# Minibinder variants against a Paenibacillus DinB-like protein

The site on this DinB-like domain-containing protein from Paenibacillus posed a mixed chemical problem: a binder had to accommodate polar histidines among hydrophobic helical side chains, along with loops offering backbone groups and charges of both signs.

Target sequence: MSDLFIFGLFERTRKSILGYTAELTPEQRSIVPTGFNNNIHWQLGHIMVVTDMILFGFSGKSGEVPAEYKTFFGPGTKPADWTTEAPAWEELLDLFAKQTHLVRETFAGQINEPVVNKENFAKADTIGDLLELNTMHESSHSGMVNAMSKLVKQA

Starting 89-residue minibinder: SMKEKLRKYLKSLEDYFEKKGPEENARATELAAEYLIDVTSDLKRKGEVSPDKADEILAALRNVMFKFDDEKLESGKKTVLDAARKLIS

Structure prediction before any mutation:
Amino acid sequence: MSDLFIFGLFERTRKSILGYTAELTPEQRSIVPTGFNNNIHWQLGHIMVVTDMILFGFSGKSGEVPAEYKTFFGPGTKPADWTTEAPAWEELLDLFAKQTHLVRETFAGQINEPVVNKENFAKADTIGDLLELNTMHESSHSGMVNAMSKLVKQA
Amino acid sequence: SMKEKLRKYLKSLEDYFEKKGPEENARATELAAEYLIDVTSDLKRKGEVSPDKADEILAALRNVMFKFDDEKLESGKKTVLDAARKLIS
């Protein structure tokens, strides 16, 4: 997959997520719909945290996602466990947009470079493999956000 | 073959779960569920796994994707390992 194509897929997936959530109220984003244990606020943070872990963490580069975001949005977390106020939706939107740009800025022209973290169970050999893995993860969450947005609009 | 790839993947995932802590294992569980959903869906489409078996596996994997948290780490790990084992068998 060429540099242009994989970054385009990543960016299109992010546009879809923003589109699904654009007209939701803070109350709707906080609803935990039947069948889920999280909400749309969590989903946006989670997508951002996991992108940071996969792309920046396995490549050995510094991401710009604040360290405390893992506490709220990391794998295994859920809104029911939050003991303090999560980062605001507007802060997440700003960082989401910045991260989208940072991914292309950091990794353009590097898709064939080897992954420095040898302890990845997914056996990703190159940065391009990490981009594909992350796009797959983010696309799954995009589908969940699409379904969740429809459910919360009915409420 | 896909079964050979899945055996290697299963071994790698088991080793990772053994060596790593809860945070790493939670992420690996989520990623494994996503990968195995893709694999199971492909095998179903190609007729290499019966629709009933594939749908049962997919339902379990999707439940991990929708409701996973650290309180369910051990059951999530078991679910993804069992799914891989069923696809190999």

All structures and binding outcomes were computed, and none was measured. Each trial was compared with the parent sequence, the best design up to that point, and its substitutions were carried forward only where stated.

## 1. D69T

Binder loop residue D69, which hydrogen-bonded to target N37 and formed a salt bridge with target K78, became threonine. Computed binding went down. No reliable pose emerged, so the loss of those interactions was only a possible cause.

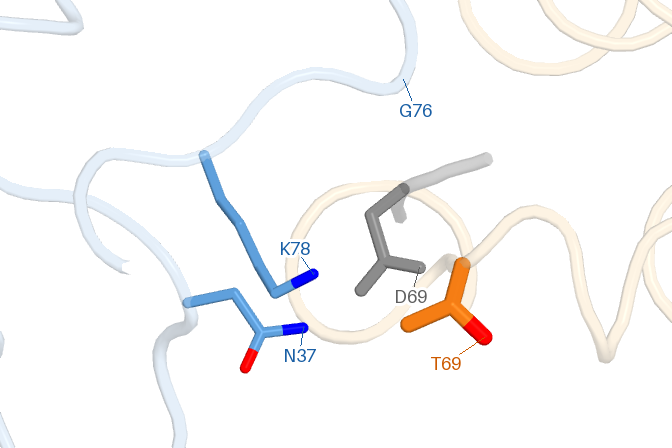
D69T near target N37, G76 and K78, with the old side chain gray, the new one orange and target residues blue. The close-ups each come from a single predicted structure, whose polar contacts are dashed; a bond that most other predictions lack is treated as absent in the text.

## 2. D69S

Serine replaced the same aspartate, the partner of target N37 and K78. This variant was also predicted to bind more weakly. Its placement was again uncertain, but a hydroxyl apparently could not replace the carboxylate in this parent sequence.

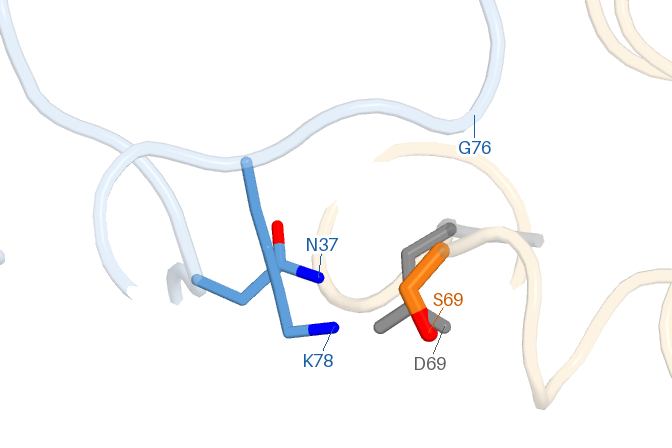
D69S laid onto the earlier design's pose, with target N37, G76 and K78.

## 3. R27L/F66R

In binder helix 2, R27 lay against target M53 and P75, while F66 in helix 3 touched target F36 and M144. The pair gave a large predicted gain and was carried forward. L27 kept its neighbours and added target V50. R66 left target M144, stayed against F36 and gained hydrogen bonds to the G35 backbone and, through its own backbone, to N38. Binder D69 lost its bond to target N37. Leucine plausibly suited the hydrophobic patch and arginine the polar loop, though neither was tested alone.

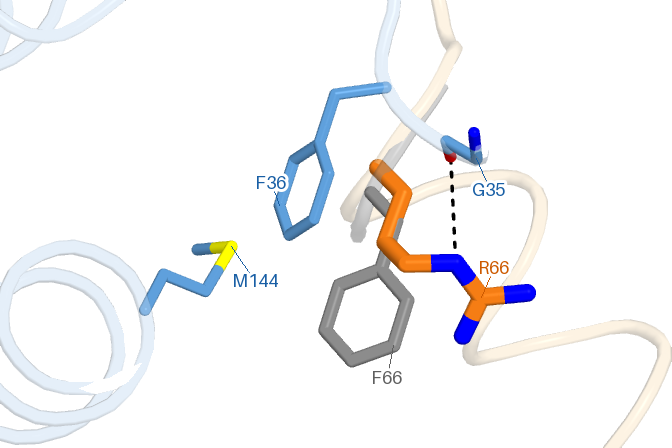
F66R with target G35, F36 and M144.

## 4. E34Y/K67N

Binder E34 in helix 2 rested on target H137 and S140, and K67 in helix 3 on target G35, F36 and N37. Computed binding was essentially unchanged. Y34 reached target M136 and N67 hydrogen-bonded to the loop's backbone, but the added contacts brought no evident net benefit.

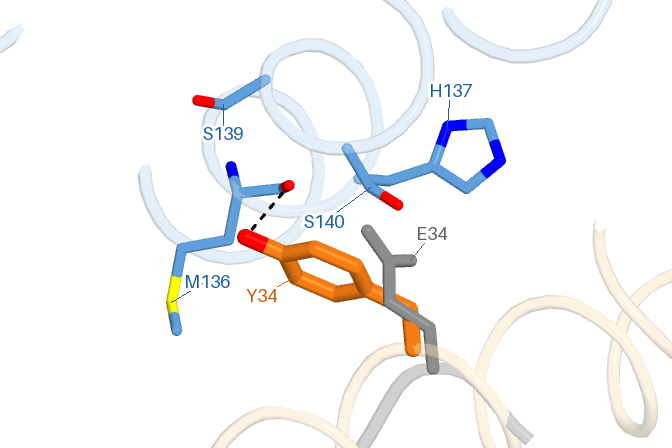
E34Y with target M136, H137 and S140.

## 5. D69L

Leucine replaced binder D69, which now sat against target K78 and near the like charge of target D81. The predicted loss was large. L69 only grazed target N37, G76 and T77 and no longer met K78, suggesting that a hydrophobic side chain fitted this polar loop poorly.

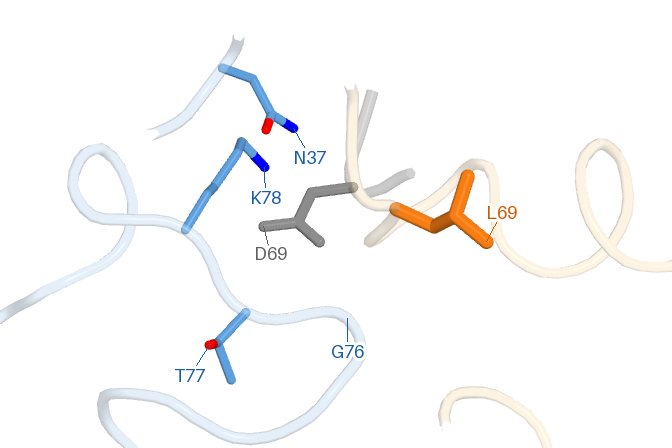
D69L with target N37, G76, T77 and K78.

## 6. E34R/D69N

Before these substitutions, binder E34 touched target H137 and S140, and D69 touched target K78. The variant was predicted to bind worse. R34 met only target M136, whereas N69 stayed against K78. Withdrawal from H137 and S140 may have mattered, but the two effects could not be separated.

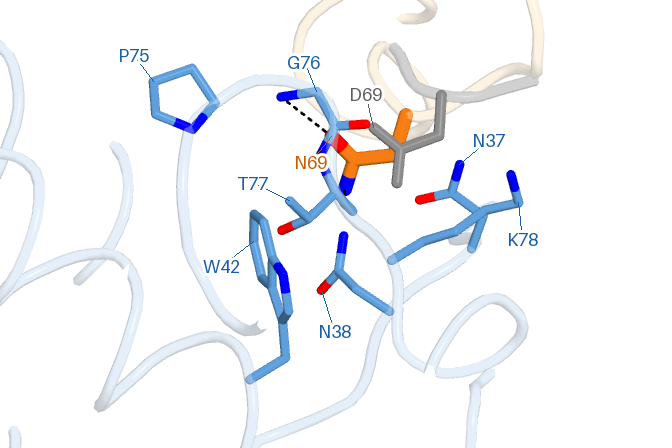
D69N with nearby target residues, including N37, G76 and K78.

## 7. E30F/K67T

Binder E30 in helix 2 hydrogen-bonded to target H46, H137 and H141, and K67 lay along target G35, F36 and N37. Computed binding fell sharply. Neither new residue held a stable contact, and the binder shifted, losing the salt bridges from K20 and E23 to target E119 and K70. Phenylalanine's inability to replace the hydrogen bonds was a likely cause, although T67 may have contributed.

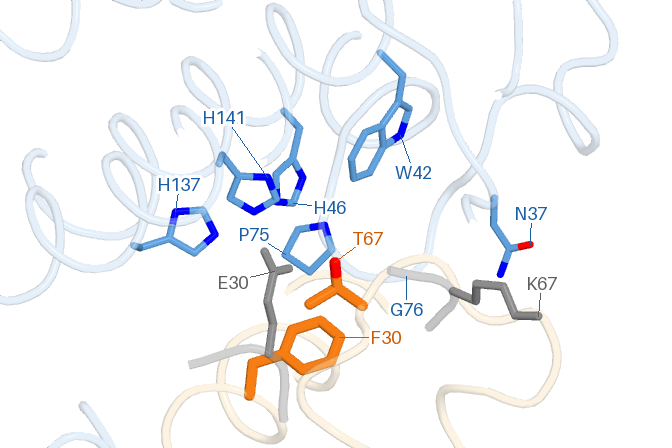
E30F/K67T with target N37, H46, H137 and H141.

## 8. L27P

Proline replaced binder L27, which covered target V50, M53 and P75. The result was a predicted loss. P27 retained M53 and P75 but did not reach V50. Proline is shorter and lacks the amide hydrogen used in helical bonding, so it may have both reduced packing and strained helix 2.

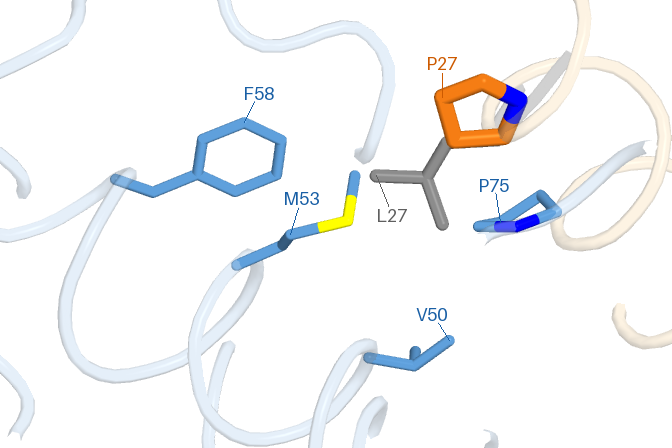
L27P with target V50, M53, F58 and P75.

## 9. E34F

Binder E34, beside target H137 and S140, became phenylalanine. The variant was predicted to bind more weakly. The ring kept both neighbours and added target M136, but binder S12, Y16 and E23 lost contacts with target F121, E119 and K70, respectively. Accommodating it may have loosened the interface elsewhere.

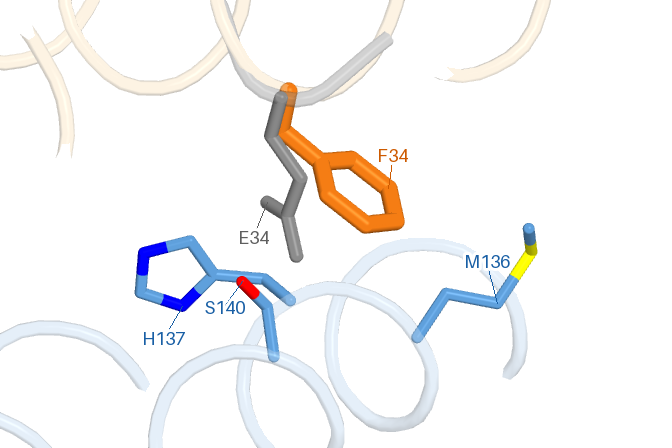
E34F with target M136, H137 and S140.

## 10. D38L/D69S

Binder D38 in helix 2 had no lasting target contact, while D69 lay against target K78 and near D81. The variant was predicted to bind more tightly and became the parent sequence. L38 reached target M136, and S69 kept the K78 contact without a negative charge near D81. Either change could have helped. Serine had been unfavourable in trial 2, but there it replaced an aspartate that still bonded to target N37 and formed a salt bridge with K78.

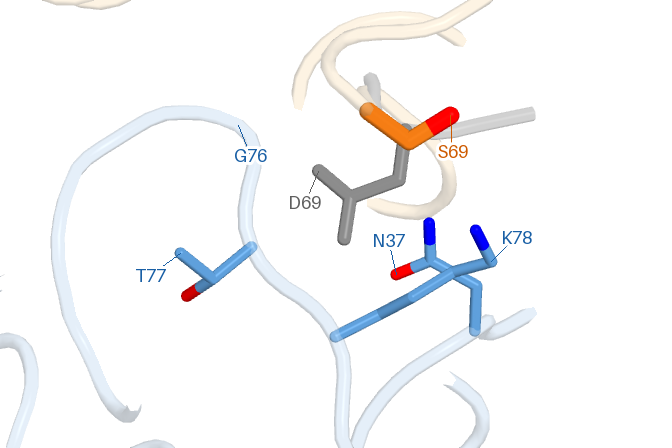
D69S with target N37, G76, T77 and K78.

## 11. A26L

In binder helix 2, A26 touched target P75 and was enlarged to leucine. Computed binding went up, and the substitution was kept. L26 spanned target P75 and G76, while binder F68 gave up its G76 contact. The longer nonpolar side chain probably covered this loop more fully.

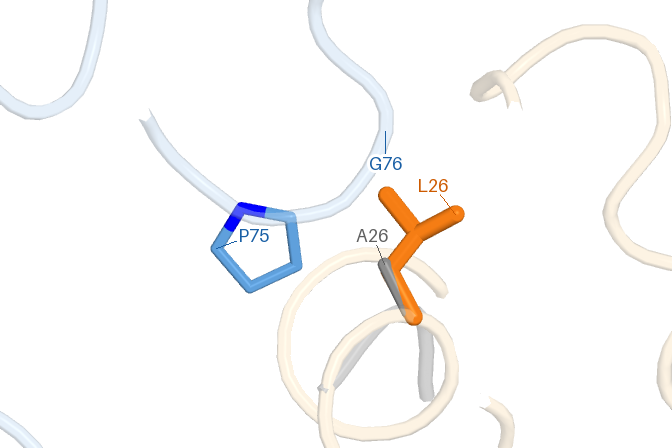
A26L with target P75 and G76.

## 12. L26Q/E34D

Binder L26 covered target P75 and G76, and E34 now touched target M136, H137 and S140. Together the substitutions produced a predicted loss. Q26 retained only P75, while D34 hydrogen-bonded to S140 and the H137 backbone. Reduced packing at either position may have outweighed the new bonds.

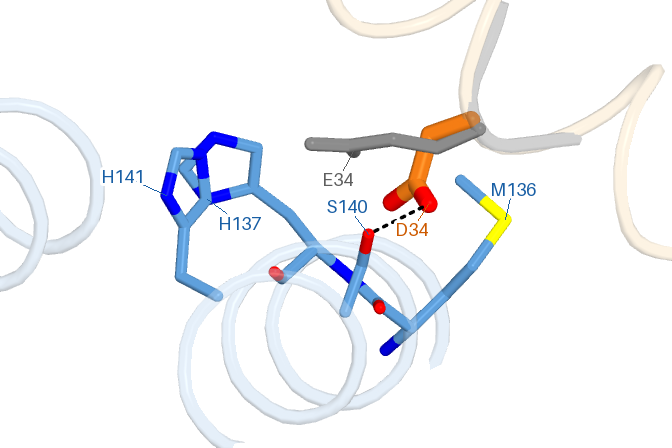
E34D with target M136, H137, S140 and H141.

## 13. L31K

Lysine replaced L31 of binder helix 2, which nestled among target I54, F121, L133 and H137. The variant was predicted to bind far more weakly. K31 kept most of those neighbours and hydrogen-bonded to the L133 backbone, probably too little compensation for burying a charge in largely hydrophobic surroundings.

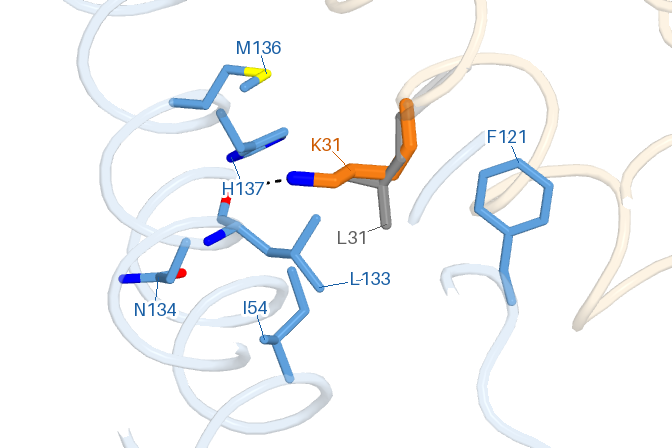
L31K with target I54, F121, L133 and H137.

## 14. E71D

Binder loop residue E71, salt-bridged to target K78 and close to target D81, was shortened to aspartate. Computed binding stayed about level. D71 merely brushed K78, so lost attraction may have been offset by less repulsion from D81.

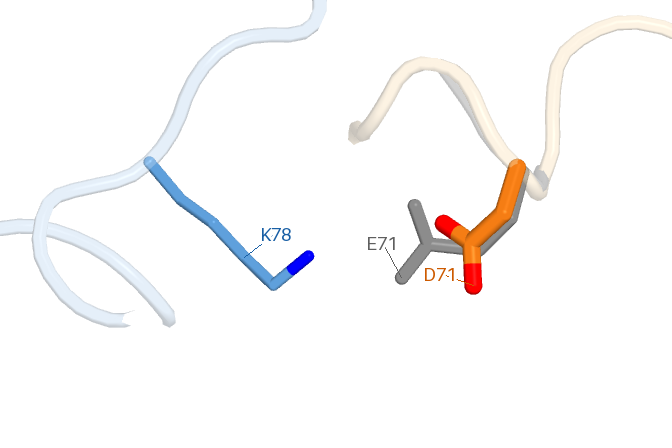
E71D with target K78.

## 15. L27P/E30Y

Binder L27 now contacted target M53, F58 and P75, and E30 bonded to the target's histidine cluster. A large predicted loss followed. P27 scarcely reached M53 and P75, while Y30 hydrogen-bonded to target H46 and H141 but not H137. Poorer packing, helix strain and incomplete histidine bonding were all plausible contributors.

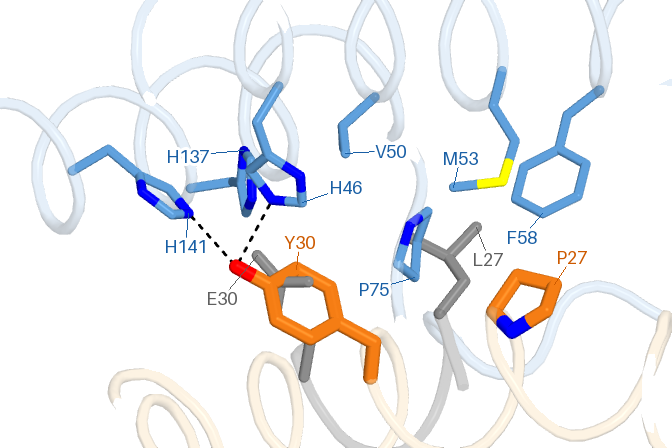
L27P/E30Y with target H46, M53, P75, H137 and H141.

## 16. E23N/M65V

Binder E23 in helix 2 formed a salt bridge with target K70, and M65 in helix 3 touched target M144. The variant was predicted to bind about as well as the parent sequence. N23 had no persistent partner, V65 retained M144, and binder E34 gained a hydrogen bond to target H141. The salt bridge appeared either dispensable or compensated.

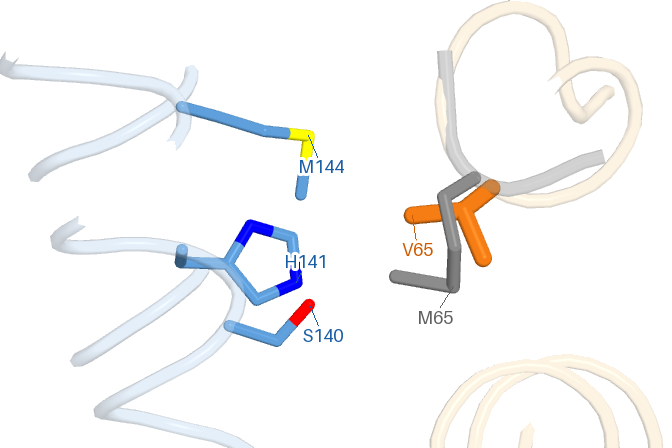
M65V with target S140, H141 and M144.

## 17. E71W

Tryptophan replaced binder E71, the salt-bridge partner of target K78. Computed binding went down. W71 lay against target K78 and D81, while binder M65 and S69 lost contact with target M144 and K78, respectively. Since aspartate had been tolerated without the bridge, the ring's bulk was a likelier cause.

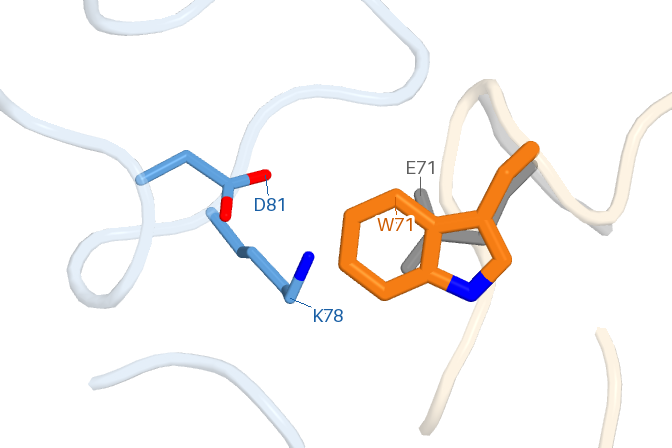
E71W with target K78 and D81.

## 18. K67Q

Binder K67, which touched target G35 and F36 and bonded through its backbone to N37, became glutamine. There was no appreciable predicted change. Q67 kept the N37 bond and added hydrogen bonds to the G35 and F36 backbone, which perhaps only replaced bonds to water.

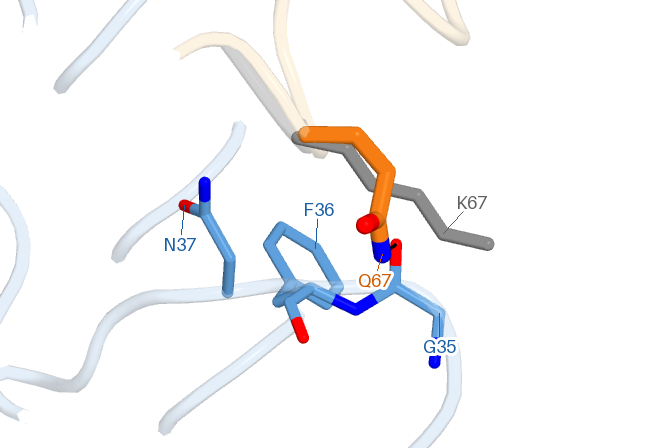
K67Q with target G35, F36 and N37.

## Final design and what the target wants

The best design came from trial 11 and carried A26L/R27L/D38L/F66R/D69S. It was predicted to bind far more tightly than the start, with a confidently modelled interface.

Final sequence: SMKEKLRKYLKSLEDYFEKKGPEENLLATELAAEYLILVTSDLKRKGEVSPDKADEILAALRNVMRKFSDEKLESGKKTVLDAARKLIS

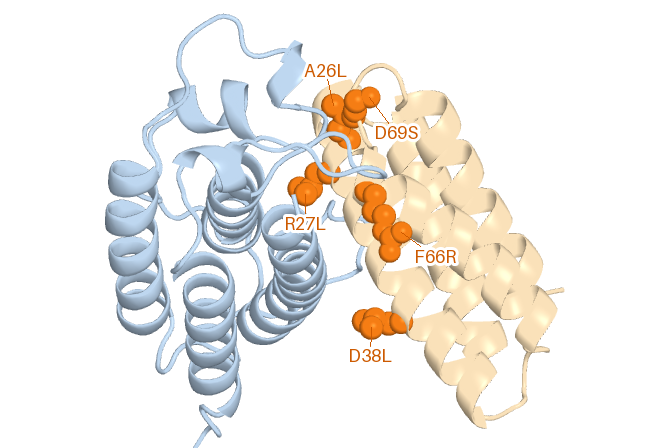
The final complex, with the target pale blue, the binder pale orange and side chains that differ from the start as orange spheres.

The predictions favoured a helix 2 with glutamate at position 30 facing target H46, H137 and H141, flanked by leucines: L26 on target P75 and G76, L27 on M53, F58 and P75, and L31 among I54, F121 and L133. No variant replacing E34 improved on its parent sequence. Binder L38, R66 and S69 belonged to favourable pairs, so their individual value remained unresolved. Binder Y9, L13 and Y16 gathered around target F121 but were never varied.

Along the target's loops, the predictions favoured polar side chains at binder positions 69 and 71, tolerating aspartate at 71 as well as glutamine at 67. They disfavoured lysine at 31, proline at 27, phenylalanine at 34, leucine at 69 and tryptophan at 71. Aromatic residues at 30, tested only alongside other substitutions, accompanied large predicted losses.